Designing a helical minibinder against FliS

A lone tyrosine, the only aromatic residue of the binding site, stood among leucines, isoleucines and polar side chains on a mostly helical surface. That surface belonged to the flagellar protein FliS from a Gammaproteobacteria bacterium, the target of a 66-residue minibinder. Structures and outcomes alike were computed, so every statement about binding was a prediction from the score of a modelled interface, with nothing measured.

Target sequence: MNTNVAANAYRSVKRASIAEGSTPHSLISQLYIGAIDSIAVLINADTQNTQLRTHHINKSVAIINELQASLHRPDEDEIAGNLFSLYAYIVDQLQLERKNDNNADLQACLSILNSLQGAWSEITIAESSQ

Starting binder: NKAKERIAKFLEEAGQKLQSLAYQYSLAREAGDEEKQEEALKEFNDVLKELKEQIEEVREEDKKSQ

This is the structural model for those sequences.
């Protein structure tokens, strides 16, 4: 019954609240990096290591959901709307991976996330300077 | 798989464009150049649209192979 209290806090919005001293820019960067790292572990995982794979699928899905929830006006802003769609694609790929579906393309997910993280680091540099 | 190789190459090229356009946007913002800001954002969005379209093509191919 008991999921670890620390694991629950790790996956929740409260973790972002607890880090109130962090800038919004750095929080989004950390989410991108966290998802990239988790998916990279998944790509390199032994396919027989079900426990490790399930853990990182769950972790990466949770992180992508948080990125999607953080979007500002995805129904009004065309860029935010396109980002919403890209995040939905990544979640779909992770669910295919959960099912051991050979059509899952986790390298595409990493490429998308690396591109977005890179662009994010360029767009808001002036705003993240305190 | 040739479909996966094609999308991988496209994603690499798109990623380079997105990063360059984000940098151009930031430069235009620092310069107060609203016209260049708008151009960079439009091009950025165009690349995002191409990404979304390519991803949708892959999803359709995956459905047929299931």

The binder met FliS with two helices. On helix 1, L11 lay against target A108, S111 and I112, and A22 against target A119 and I123. On helix 2, F44, L48 and L51 covered a nonpolar stretch that included target I79, L83 and L86, while I55 and R59 leaned on the target's tyrosine, Y89. Each candidate was made by mutating the best binder so far, called the template, and was compared with it.

1. Mutation of N to H at position 45 was expected to reduce affinity. In the template, this helix 2 asparagine hydrogen-bonded to target E78 and N82 and rested against E78 and I79. The histidine could not be placed reliably, so its contacts were uncertain. A plausible inference was that a bulkier ring could not reproduce the hydrogen-bond geometry of the small amide. N45 was kept.

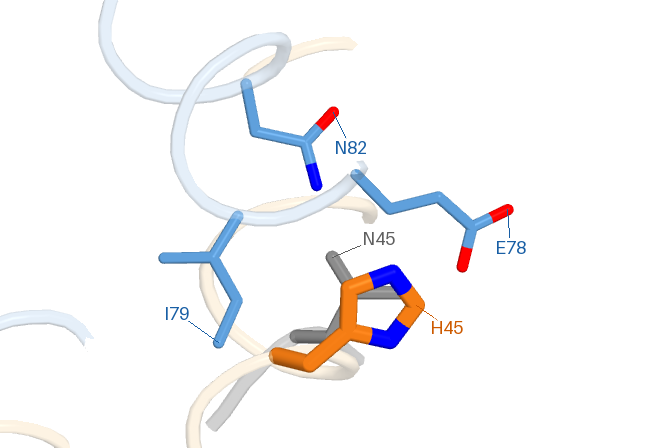
N to H at binder position 45 beside target E78, I79 and N82, with the old side chain in gray, the new one in orange and target residues in blue. The close-ups each come from a single predicted structure, whose polar contacts are dashed; some don't hold up in repeat predictions, and the text doesn't count them.

2. With L to M at position 51, the modelled interaction became much stronger. Leucine at this helix 2 position had touched target L86, whereas methionine reached both L86 and I112. Binder N45 also gained a hydrogen bond to the backbone of target I79. Methionine's longer, unbranched chain probably adapted better to the nonpolar surface between the two target residues. This candidate became the template.

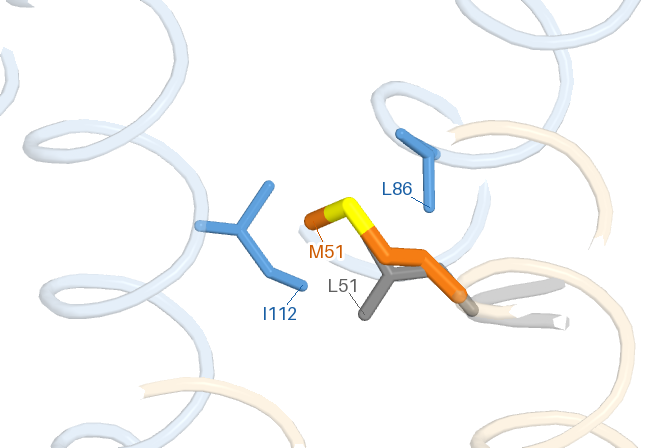
L to M at binder position 51, with target L86 and I112.

3. Changing K to R at position 4 left predicted affinity essentially unchanged. The lysine, near the start of helix 1, lay against target D105 and hydrogen-bonded to the backbone of A104. Arginine preserved those contacts and added bonds to the backbone of target N102 and N103. Hydrogen bonds to a loop must compete with water, which may explain why the additions brought no clear benefit. The template retained K4.

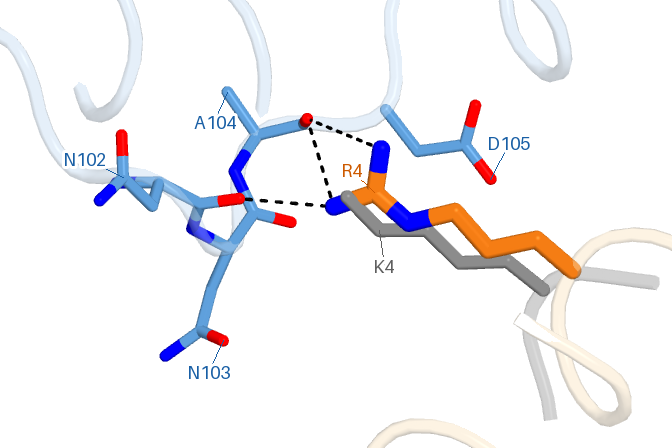
K to R at binder position 4, with target N102, N103, A104 and D105.

4. The pair L to M at position 18 and I to F at position 55 was strongly disfavored by the calculation. On helix 1, L18 had only grazed target S115, L116 and A119, and methionine settled against S115. On helix 2, phenylalanine kept the isoleucine's contact with target Y89 and extended to A108 and I112. Meanwhile, binder K4 lost its packing against target D105. The new side chains may have shifted how the binder sat, but neither could be blamed individually, and both were discarded.

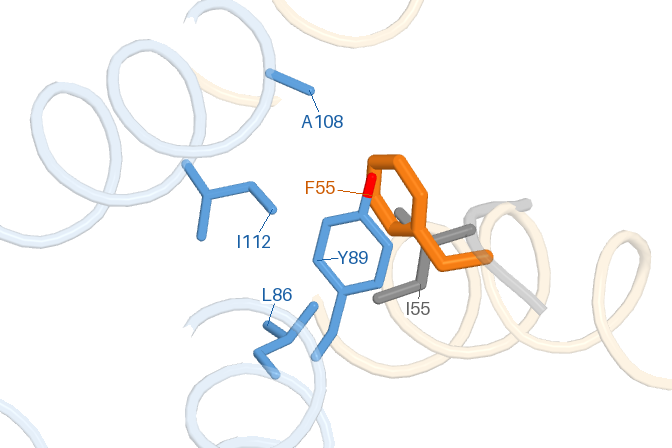
I to F at binder position 55, with target L86, Y89, A108 and I112.

5. Together, S to V at position 26 and R to Y at position 29 were predicted to destabilize the complex greatly. Both sat late in helix 1. S26 had hydrogen-bonded to the backbone of target E122 and I123, which valine, lacking a hydroxyl, merely brushed. R29 had been in marginal contact with target I123 and E127, and tyrosine found no lasting partner. Loss of the serine's bonds may have contributed, although its effect could not be separated from that of the tyrosine. The template stayed as it was.

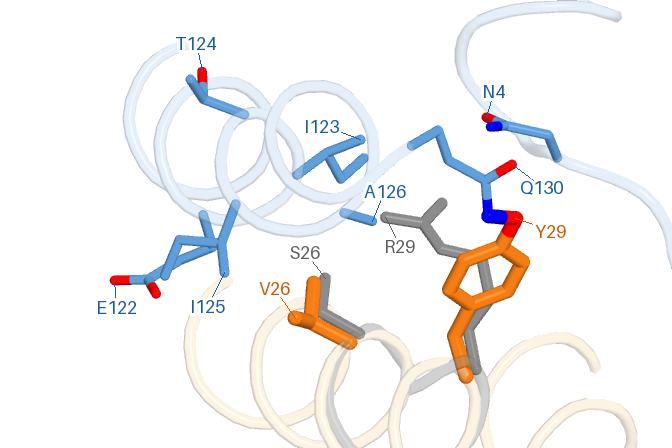
S to V at binder position 26 and R to Y at position 29, with target residues including E122, I123 and T124.

6. Mutation of R to Q at position 59 was expected to enhance affinity. Arginine, late in helix 2, had rested on target Y89 and formed a salt bridge with D92. Glutamine kept the tyrosine contact without the salt bridge, and binder K52 lost its hydrogen bond to target N82. These losses did not explain the improvement, though a shorter, neutral side chain may have been less costly to hold against the ring. Q59 joined M51 in the template.

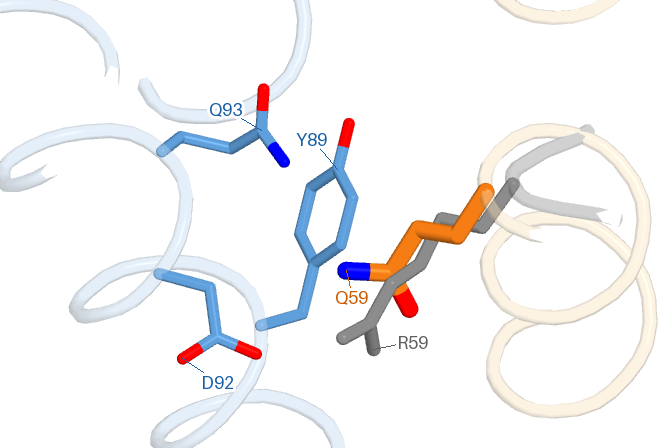
R to Q at binder position 59, with target Y89, D92 and Q93.

7. A candidate carrying Y to R at position 23 and I to L at position 55 was superior by the score. On helix 1, arginine lay against target E122 as tyrosine had, and its positive charge added a salt bridge to that glutamate. On helix 2, leucine stayed on target Y89 but exchanged contact with L86 for I112. Binder L41 also came to rest on target I79. Charge pairing, a better nonpolar fit or both could have produced the gain. The two mutations were carried forward together.

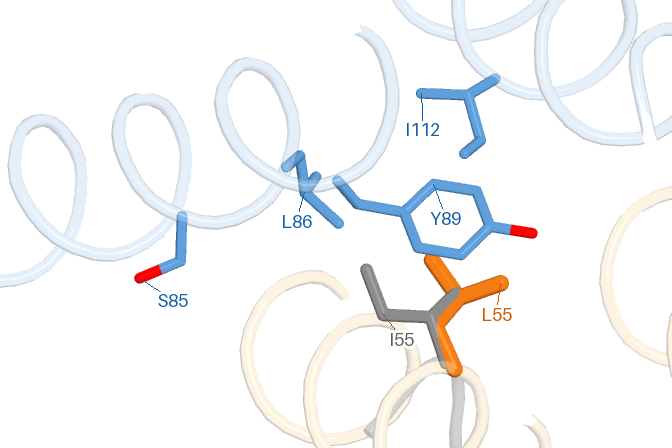
I to L at binder position 55, with target S85, L86, Y89 and I112.

8. The calculation was indifferent to Y to W at position 25. This helix 1 tyrosine had skimmed T3 and N4 near the target's amino terminus, while tryptophan leaned on target I123. A large ring against an aliphatic side chain was chemically reasonable, but the contact apparently added too little to matter. Y25 remained.

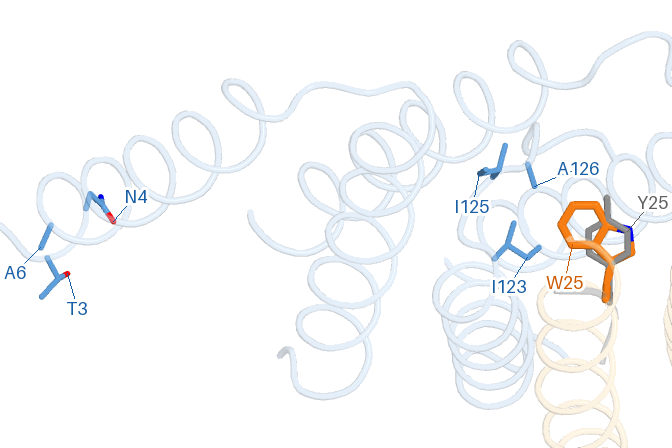
Y to W at binder position 25, with target residues including T3, N4 and I123.

9. After S to E at position 26, the modelled interaction was about as strong as before. Serine's hydrogen bond to the backbone of target E122 gave way to packing of the glutamate against I123. Either the bond was dispensable or the new contact compensated for it. This cautioned against blaming the result of candidate 5 on the missing hydroxyl alone. The template kept S26.

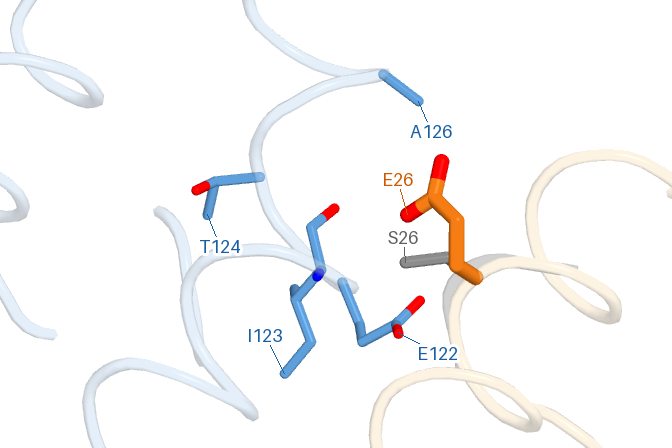
S to E at binder position 26, with target E122, I123, T124 and A126.

10. Mutation of N to F at position 45 made the modelled interaction far weaker. Phenylalanine lay against target E78, I79 and N82, but could not make the asparagine's hydrogen bonds to E78 and N82. On the other helix, binder Q19 lost its bond to target E122. Taken with the histidine of candidate 1, this suggested that the site preferred a compact amide to a ring, whether polar or nonpolar. N45 was again retained.

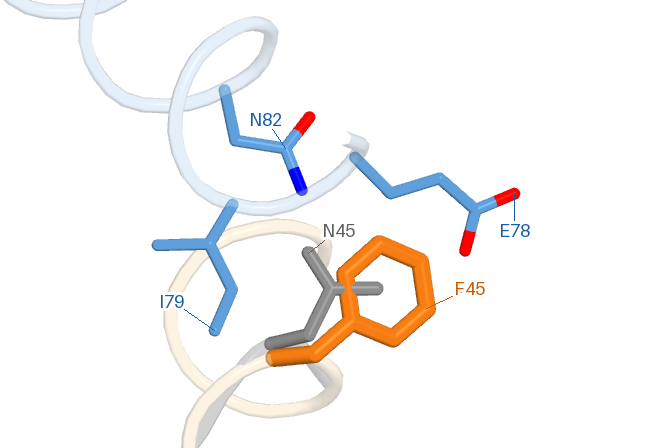
N to F at binder position 45, with target E78, I79 and N82.

11. Combining K to Y at position 4 with L to V at position 18 was expected to reduce affinity sharply. In the template, K4 bonded to the backbone of target N102 and A104 and lay against D105, whereas tyrosine made only glancing contact with N103 and D105. Valine rested on target S115, which leucine had just grazed. Elsewhere, binder Q19 lost its hydrogen bond to target E122, and binder L41 and L48 both lost contact with target I79. Such scattered losses suggested a shift of the whole binder, which either mutation might have caused. Neither was adopted.

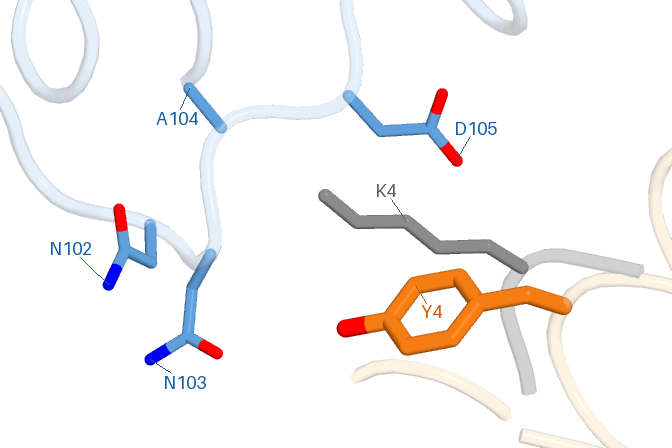
K to Y at binder position 4, with target N102, N103, A104 and D105.

12. The charge reversal E to R at position 38 was neither favored nor disfavored by the calculation. Glutamate, early in helix 2, had touched target M1, while arginine had no persistent contact with FliS. Chain ends are often mobile, so the contact with M1 was probably worth little. E38 stayed in the template.

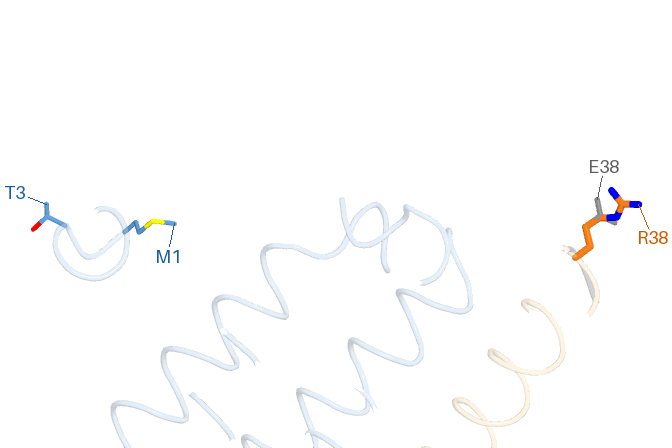
E to R at binder position 38, with target M1 and T3.

13. Changing Q to F at position 19 gave a candidate comparable to the template by the score. Both side chains reached from helix 1 to target G118 and E122, but only glutamine hydrogen-bonded to E122. Binder R23 also lost its packing against that glutamate. The broad ring may have covered enough surface near the glycine to offset these losses. Q19 was kept.

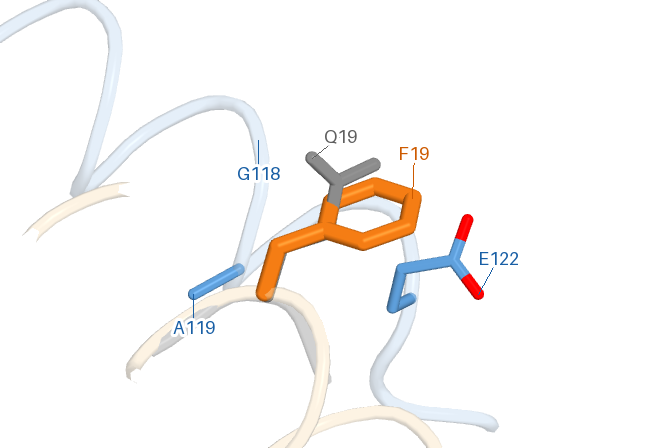
Q to F at binder position 19, with target G118, A119 and E122.

14. Predicted stability of the complex held steady with E to D at position 39. Neither acidic side chain engaged the target consistently from this helix 2 position, so shortening it presumably mattered little. A hydrogen bond appeared between binder R29 and target T124 without a clear benefit, and the mutation was not carried forward.

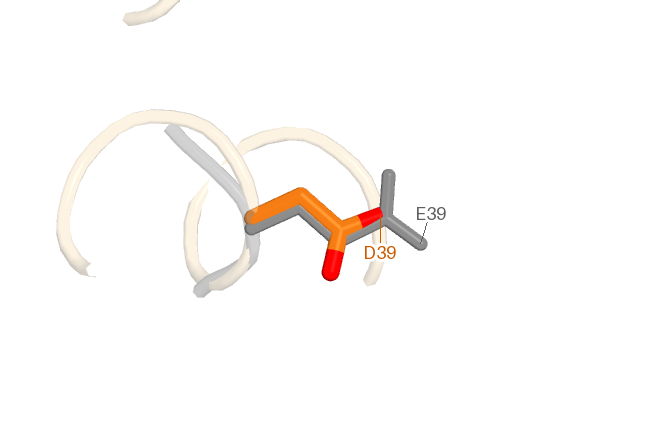
E to D at binder position 39, with no target residue near enough to be drawn.

15. Mutation of G to L at position 15 was predicted to destabilize the complex severely. Glycine, in the middle of helix 1, had made faint contact with target S115. Leucine pressed against N114 and S115, while binder Q19, a helical turn away, lost both its packing and its hydrogen bond with target E122. The added bulk probably acted as a wedge where glycine had let binder and target approach closely. G15 was retained.

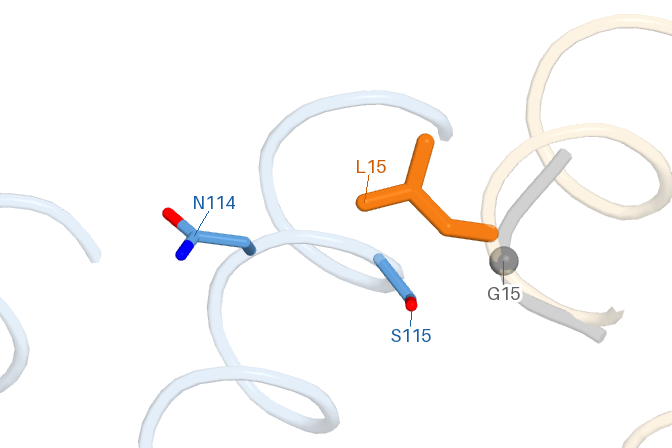
G to L at binder position 15, with target N114 and S115.

16. No appreciable change in affinity was expected from E to R at position 39. Arginine, like the glutamate it replaced, found no regular partner on FliS. Together with the aspartate of candidate 14, this suggested that neither length nor charge mattered much at a position outside the interface. The template was unchanged.

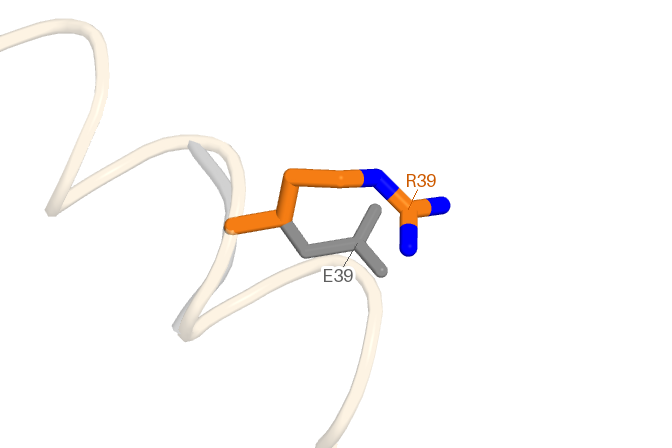
E to R at binder position 39, with no target residue close enough to appear.

The best design overall was candidate 7, which was far superior to the starting binder by the score and had a confidently predicted interface. It carried Y to R at position 23, L to M at position 51, I to L at position 55 and R to Q at position 59.

Final binder: NKAKERIAKFLEEAGQKLQSLARQYSLAREAGDEEKQEEALKEFNDVLKEMKEQLEEVQEEDKKSQ

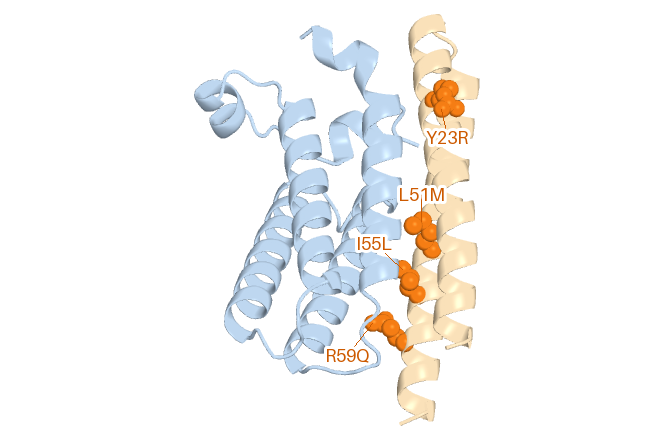
The whole final complex, with FliS in pale blue, the binder in pale orange and the side chains that differ from the start as orange spheres.

The predictions favored a binder with a closely fitted nonpolar core. In the final model, binder L11 lay on target A108 and I112, A22 and F44 on target A119, and L41 and L48 on target I79, although none of these positions was varied. The clearest single gain came from flexible methionine at position 51, beside target L86. At target Y89, the calculation preferred neutral glutamine to arginine at position 59. It also favored aliphatic L55, against target Y89 and I112, jointly with positively charged R23 opposite target E122.

Around that core, the predictions favored keeping a small amide at position 45 for target E78 and N82, glycine at position 15 opposite target S115, and lysine or arginine at position 4 for the backbone of the target loop at N102 to A104. Positions 19, 25, 38 and 39 tolerated the replacements tried, as position 26 did glutamate. The changes to avoid were rings at position 45, leucine's bulk at position 15, and the pairs M18 with F55, V26 with Y29, and Y4 with V18. Several disfavored candidates gained local packing while losing contacts elsewhere, so a new contact was best judged by its predicted effect on the whole interface.